Mutating a minibinder against dehydroascorbate reductase

Target, dehydroascorbate reductase from Mesangiospermae (possibly a single domain): MTRGSKLFPSFVKFLKSKDPSDGTEQALLDELNTLEEHLKAHGPYVGGEKISAADLSLAPKLFHLEVALGHFKNWTIPESLSHVKNYMKVR

Starting binder, 68 residues: QSRRERILELLAIMLEYKENPEFRLKFEENGLDLEEIVDEYEKAIDSGDEDKARDIFIDFMEVVYAAQ

In silico complex, binder last:
Amino acid sequence: MTRGSKLFPSFVKFLKSKDPSDGTEQALLDELNTLEEHLKAHGPYVGGEKISAADLSLAPKLFHLEVALGHFKNWTIPESLSHVKNYMKVR
Amino acid sequence: QSRRERILELLAIMLEYKENPEFRLKFEENGLDLEEIVDEYEKAIDSGDEDKARDIFIDFMEVVYAAQ
Repeated sequence: MTRGSKLFPSFVKFLKSKDPSDGTEQALLDELNTLEEHLKAHGPYVGGEKISAADLSLAPKLFHLEVALGHFKNWTIPESLSHVKNYMKVR
Repeated sequence: QSRRERILELLAIMLEYKENPEFRLKFEENGLDLEEIVDEYEKAIDSGDEDKARDIFIDFMEVVYAAQ
């Protein structure tokens, strides 16, 4: 259940950032990569093969993150994070 | 995707939470009126003030995540 705990703070910092060299994008990517590895090892849902309360919390937040960053930063989750991107589509 | 389509998606996100009484209560607990937030977002977009729109959306999302 800890895979999303730093995701929102990292997202907010990147969204607010006005300095491309301040490390906020990489911090967000690190959190997304942590989630990617979790889903790869233990997915397709956060808790395993069945949807759980963690997915009800996380899935909308990932969708909102991508829409907001797409609009305000012209940014999208990298295709290399394929388990994260598939997770967002299922939800 | 066009700028208008993205703006409408962000507005739809805010409206989705507006329809849920549990989240409306969360906004009230933070001293916020969700209808006012939506209005201010629309005004910022209409005036082309992207920085203000971003700040409004961030404030909205902070309540949604309930980091109180």

The site on the target was mostly helical. One stretch supplied Phe8, Phe11, Val12, Leu15 and Lys16, with Lys18 on an adjoining loop, and another supplied Pro60, Lys61, Phe63, His64, Val67, Ala68, Gly70, His71 and Phe72. The binder met this largely nonpolar surface with its first and fourth helices. All structures and binding outcomes here were computed, and none was checked by experiment. Each round mutated the current lead, the best binder design so far, and was judged against it.

Round 1 introduced Y41F on helix 3, and the starting design was predicted to be outperformed as a binder. Both the old and new rings only grazed the target's Phe72, while the binder's Gln68 gained a hydrogen bond to target Ser57. Removing the hydroxyl may have helped indirectly, since the local contacts offered no explanation. The variant became the current lead.

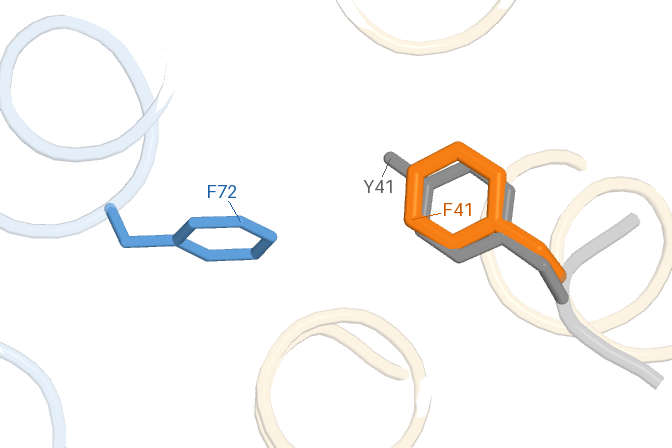
Y41F beside target Phe72, with the old side chain in gray, the new one in orange and target residues in blue. These views use one predicted model apiece and draw its polar contacts as dashes; the text follows the consensus of the predictions, so the two can differ.

In round 2, Y65L on helix 4 appeared to leave modelled binding no better or worse. Leucine kept tyrosine's packing against the target's Phe8 and Lys61 but could not hydrogen-bond to His64. The binder's Met61 shifted from target Phe8 and Phe11 to target Leu65. Nonpolar packing seemed an adequate substitute, and the lead was unchanged.

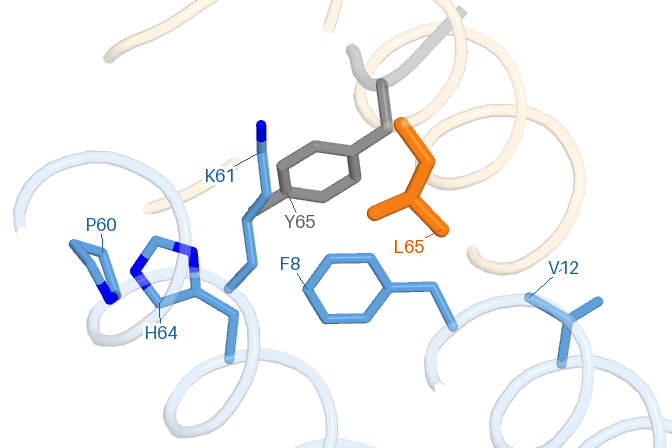
Y65L with target Phe8, Val12, Pro60, Lys61 and His64.

My read on R3Y/F41S/I45Q in round 3 was a large loss in predicted affinity. Arg3 on helix 1 had rested against the target's His71, while Phe41 and Ile45 on helix 3 had skimmed its Phe72 and His71. The variant could not be placed reliably on the target and was dropped. Making two hydrophobic residues polar may have loosened the helical bundle, but no single mutation could be blamed.

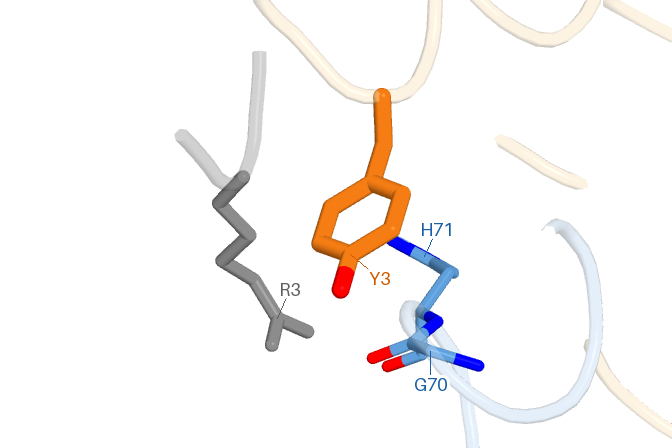
R3Y near target Gly70 and His71, with the variant laid onto the earlier design's pose.

Round 4 tried E50Q/I58L/E62N, all on helix 4, and the current lead remained the better predicted binder. Gln50 preserved the hydrogen bond to the target's His71, and Leu58 extended isoleucine's packing on Leu15 and Lys16 to Phe11 and Val12. Asn62 lay against target Phe8, giving up glutamate's salt bridge to Lys16. Removing two negative charges near a lysine-bearing surface may have outweighed the added packing, though the mutations were not separated.

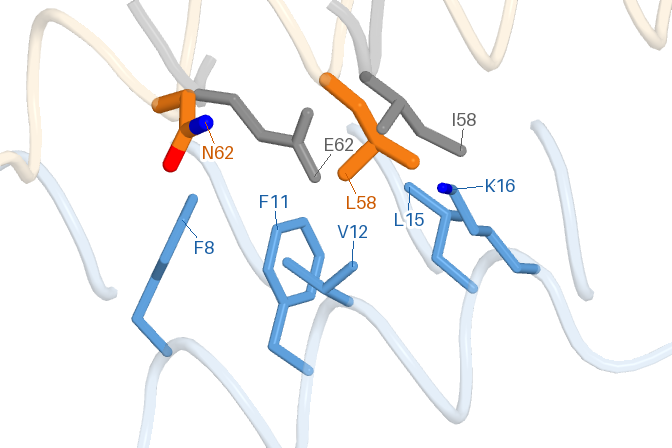
I58L and E62N with target Phe8, Phe11, Val12, Leu15 and Lys16.

In the round 5 model, E50Y appeared to weaken binding, and it was not kept. Glutamate's hydrogen bond to the target's His71 gave way to a glancing contact with Phe72. The binder's Arg6 also lost its hold on target Gly70, as did its Ala53 on Phe72. The bulky ring probably fitted poorly where a polar group had engaged the histidine.

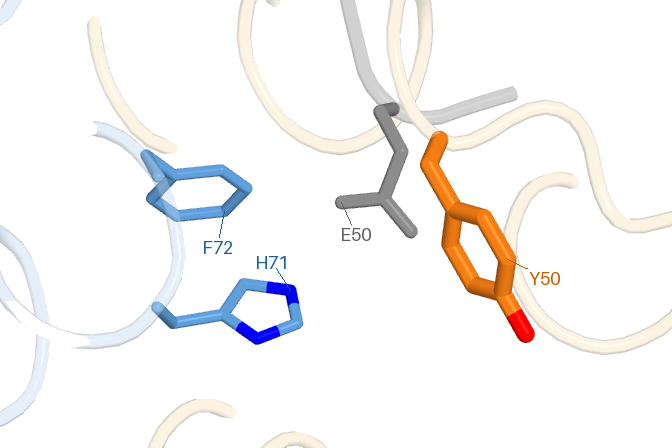
E50Y with target His71 and Phe72.

For round 6, I read Y65H as a large gain in predicted affinity. Like tyrosine, histidine packed against the target's Phe8 and Lys61 and hydrogen-bonded to His64, but it also reached Pro60. The smaller ring may have seated more closely while keeping the polar bond that leucine lacked. The bond from binder Gln68 to target Ser57 disappeared, so it seemed dispensable. This became the current lead.

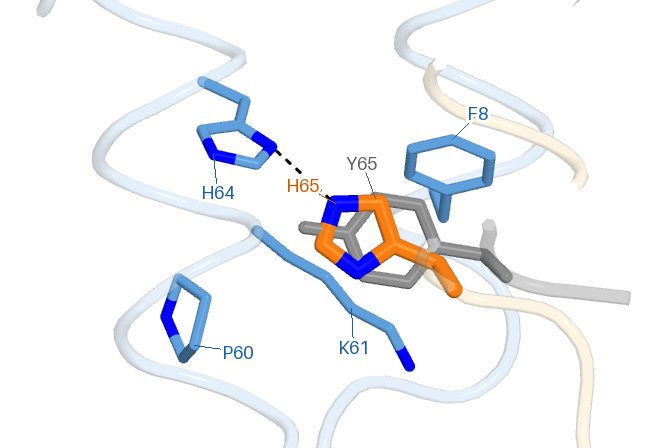
Y65H with target Phe8, Pro60, Lys61 and His64.

With L25K in round 7, the current lead was matched in predicted binding and stayed in place. Neither side chain at this helix 2 position kept contact with the target, which probably explained why a new charge made so little difference.

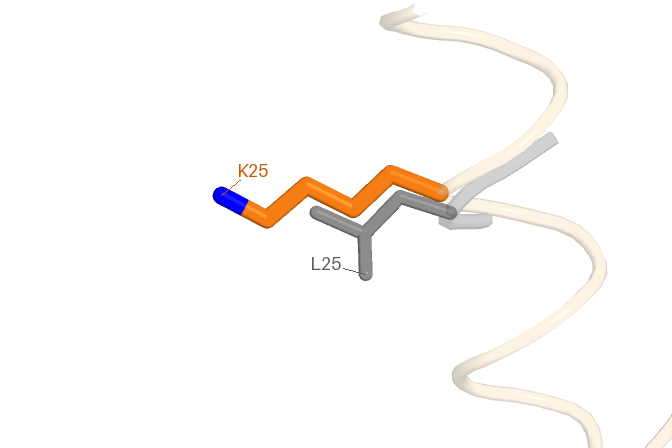
L25K, with no target residue close enough to be drawn.

Round 8's I7V, on helix 1, left modelled binding about the same and was set aside. Isoleucine had packed against the target's His71, whereas the shorter valine only brushed it. That contact apparently contributed little.

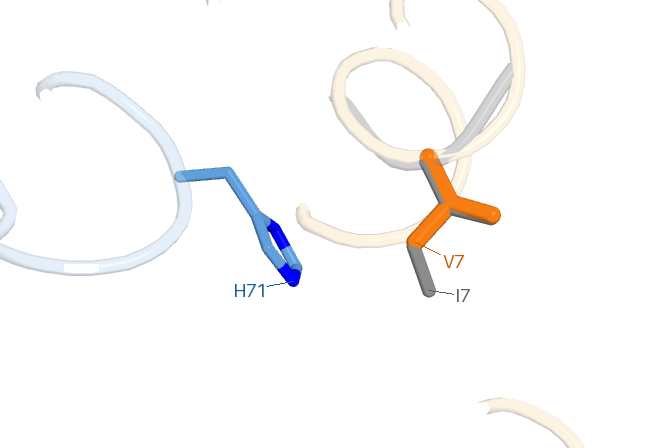
I7V beside target His71.

I read F57Q in round 9 as a large drop in predicted affinity, and it was discarded. The helix 4 phenylalanine had covered the target's Ala68. Glutamine instead hydrogen-bonded to His64 and leaned on Phe72. The binder's Phe60 and Glu62 gained contacts, but its Leu10 lost target Phe72 and its Tyr17 lost His64. A new hydrogen bond seemed poor compensation for a broad hydrophobic ring at the center of the interface.

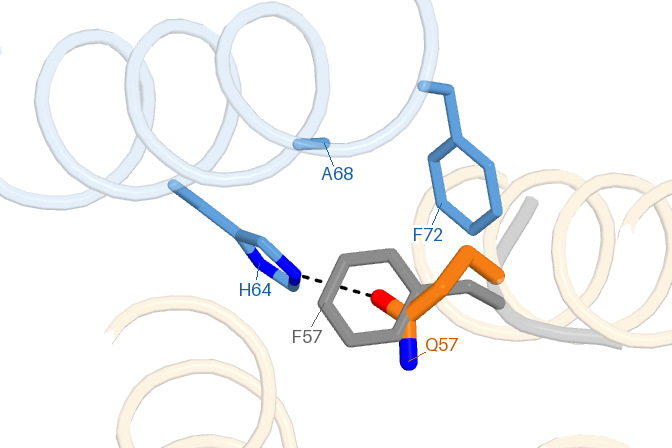
F57Q with target His64, Ala68 and Phe72.

Against L10Y in round 10, the current lead was predicted to be by far the better binder. Leucine on helix 1 had nestled among the target's Val67, Ala68, His71 and Phe72. With tyrosine, no dependable binding arrangement emerged, suggesting that the ring was too large or too polar for this pocket.

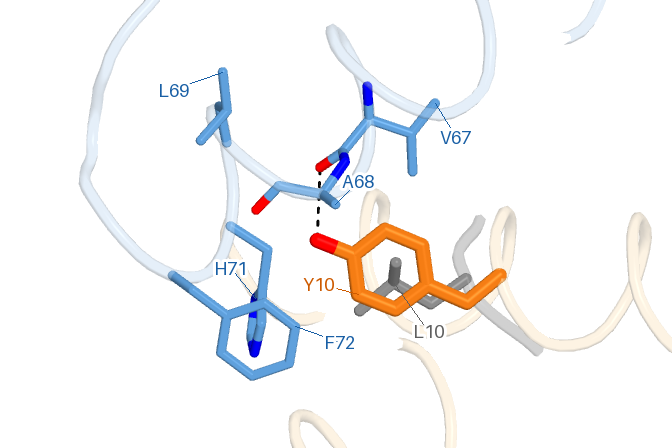
L10Y with target Val67, Ala68, Leu69, His71 and Phe72.

In round 11, I13V on helix 1 made no real difference to modelled binding and was not adopted. Valine stayed against the target's Phe63 and His64 but lost Val67, and the binder's Leu10 slipped off target Ala68. This position appeared to tolerate a smaller hydrophobic residue.

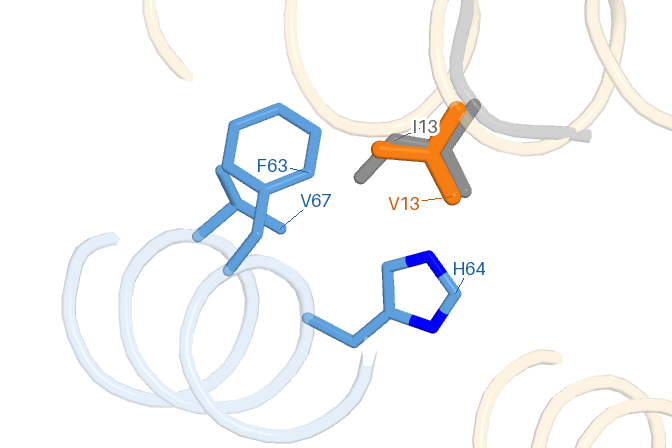
I13V with target Phe63, His64 and Val67.

My read on I7V/E9A/M61L in round 12 was a gain in predicted affinity. Val7 again only brushed the target's His71, and Ala9, like the glutamate before it, grazed Val67. On helix 4, Leu61 kept methionine's packing against target Phe8 and Phe11 and added His64. The binder's Arg6 traded its bonds to the target's Gly70 backbone and Asn74 for one to His71. Leucine's fit or alanine's preference for helices could have helped, but this round could not assign credit. All three mutations entered the current lead.

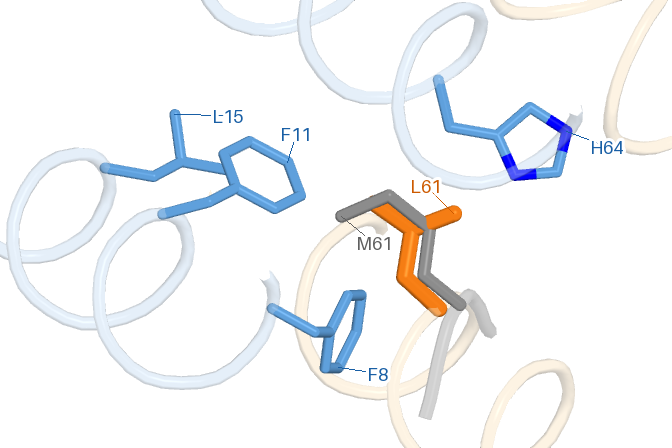
M61L with target Phe8, Phe11, Leu15 and His64.

Round 13 tested R6Y/I13N/H65E, and the current lead remained far ahead in predicted binding. Tyr6 lay across the target's Val67, Gly70 and His71 without arginine's hydrogen bond. Asn13 kept target Phe63 and hydrogen-bonded to His64 but lost Val67. Glu65 kept target Phe8 and formed a salt bridge with Lys61, giving up Pro60 and the His64 bond. The new polar interactions may not have repaid the lost packing, although the individual effects were unresolved.

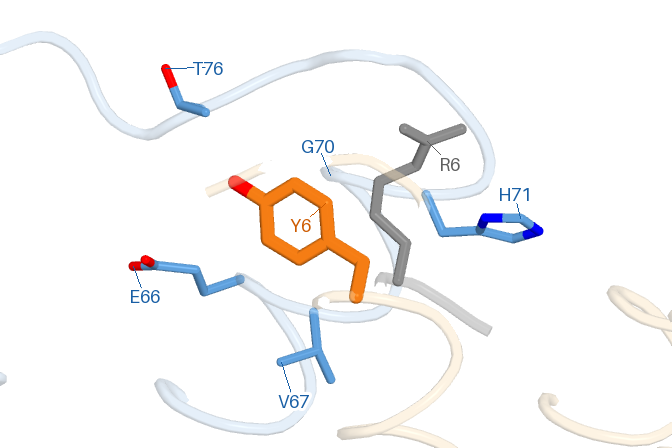
R6Y with target Glu66, Val67, Gly70, His71 and Thr76.

Applied to the newer lead in round 14, L10Y appeared to leave modelled binding far worse and was rejected. This time tyrosine occupied leucine's pocket among the target's Val67, Ala68, His71 and Phe72, even hydrogen-bonding to the Val67 backbone. The binder's Arg6 lost its bond to His71. As in round 10, crowding was a plausible cause, even with the same neighbors in contact.

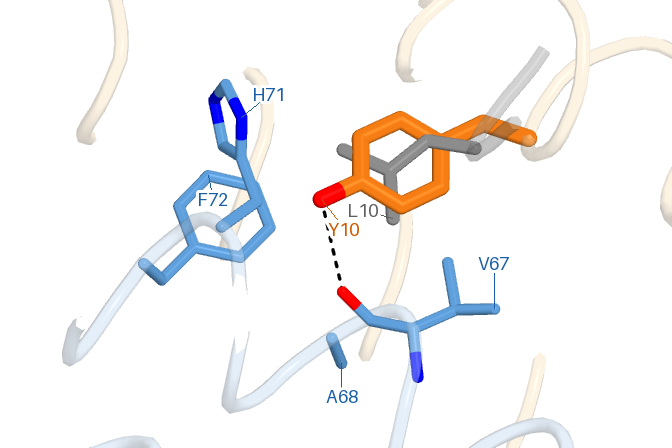
L10Y with target Val67, Ala68, His71 and Phe72.

I read round 15's Y17W/F41Y/A53L as a loss in predicted affinity, so the lead stood. Trp17 on helix 1 lost tyrosine's packing against the target's His64, and Tyr41 no longer reached Phe72. Leu53 on helix 4 packed against target Phe72, as alanine had. Both the lost His64 contact and the reversal of round 1 were possible causes.

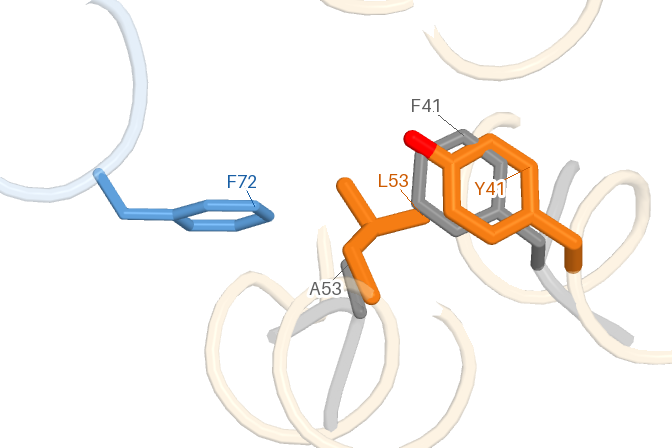
A53L and F41Y beside target Phe72.

With L61M in round 16, the current lead was predicted to be matched as a binder, and leucine was retained. Methionine still packed against the target's Phe8 and Phe11 but lost His64. Since I7V alone had also been neutral, the round 12 gain may have come from E9A or from the combination, though E9A was never tested alone.

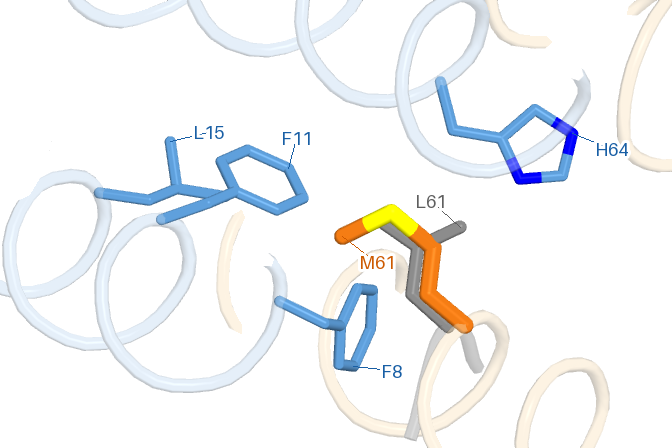
L61M with target Phe8, Phe11, Leu15 and His64.

In round 17, Y17E appeared to weaken modelled binding and was not carried forward. Tyrosine had packed against the target's His64, which glutamate scarcely reached. Together with the tryptophan variant, this suggested that a ring mattered here when it could actually lie against the histidine.

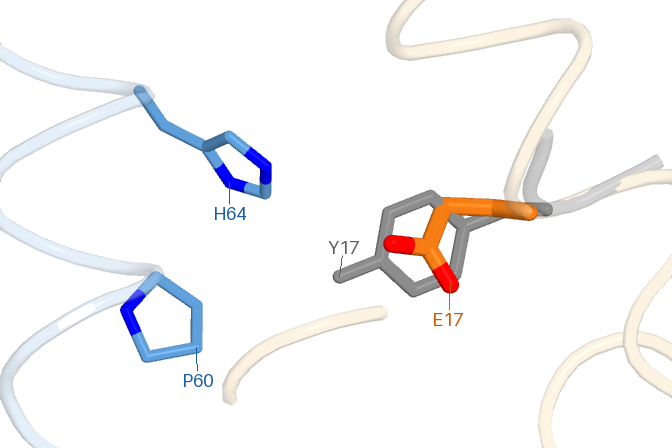
Y17E with target Pro60 and His64.

My read on F57I in round 18 was a loss in predicted affinity, leaving the lead unchanged. Isoleucine contacted the target's Phe72 instead of Ala68. The binder's Arg6 moved its hydrogen bond from target His71 to the Gly70 backbone, and its Arg54 gained one to the Leu15 backbone. The loss was smaller than with glutamine in round 9, suggesting that hydrophobicity helped but that phenylalanine's shape mattered too.

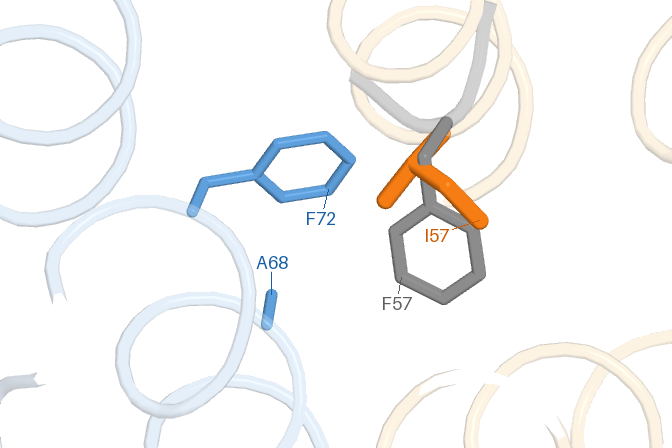
F57I with target Ala68 and Phe72.

The best design overall came from round 12. It carried I7V/E9A/Y41F/M61L/Y65H and was predicted to bind far better than the starting design, with a confidently modelled interface.

Final binder: QSRRERVLALLAIMLEYKENPEFRLKFEENGLDLEEIVDEFEKAIDSGDEDKARDIFIDFLEVVHAAQ

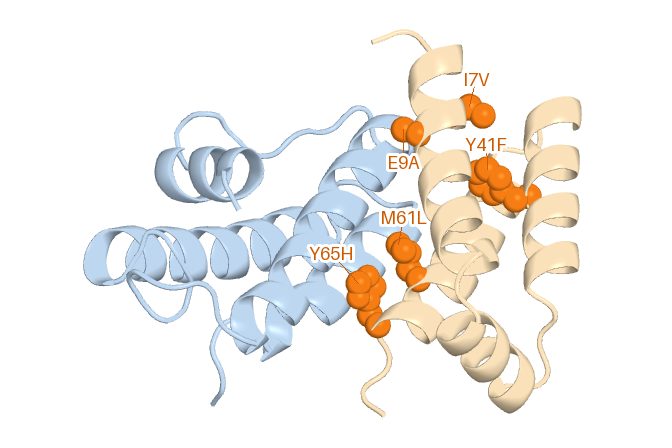
The final complex, with the target in pale blue, the binder in pale orange and side chains that differ from the start as orange spheres.

For this target, the predictions favored a well-fitted hydrophobic center. The binder's Leu10 occupied the pocket formed by target Val67, Ala68, His71 and Phe72, and its Phe57 covered Ala68. Around them, isoleucine or valine at binder position 13 suited target Phe63 and His64, leucine or methionine at 61 suited Phe8 and Phe11, and Ile58 rested against Leu15 and Lys16.

Toward the edges, the predictions favored side chains with polar groups. Histidine at binder position 65, packing on target Phe8, Pro60 and Lys61 while bonding to His64, gave the largest gain from a single mutation. Tyrosine at 17 suited target His64, the binder's Arg6 and Glu50 hydrogen-bonded to His71, and its Asp51 paired with Lys18. Just behind the interface, phenylalanine was preferred to tyrosine at 41. The changes to avoid were tyrosine at 10 or 50, glutamine or isoleucine at 57, and glutamate at 17. A new hydrogen bond or salt bridge did not rescue predicted binding when the central packing was disturbed.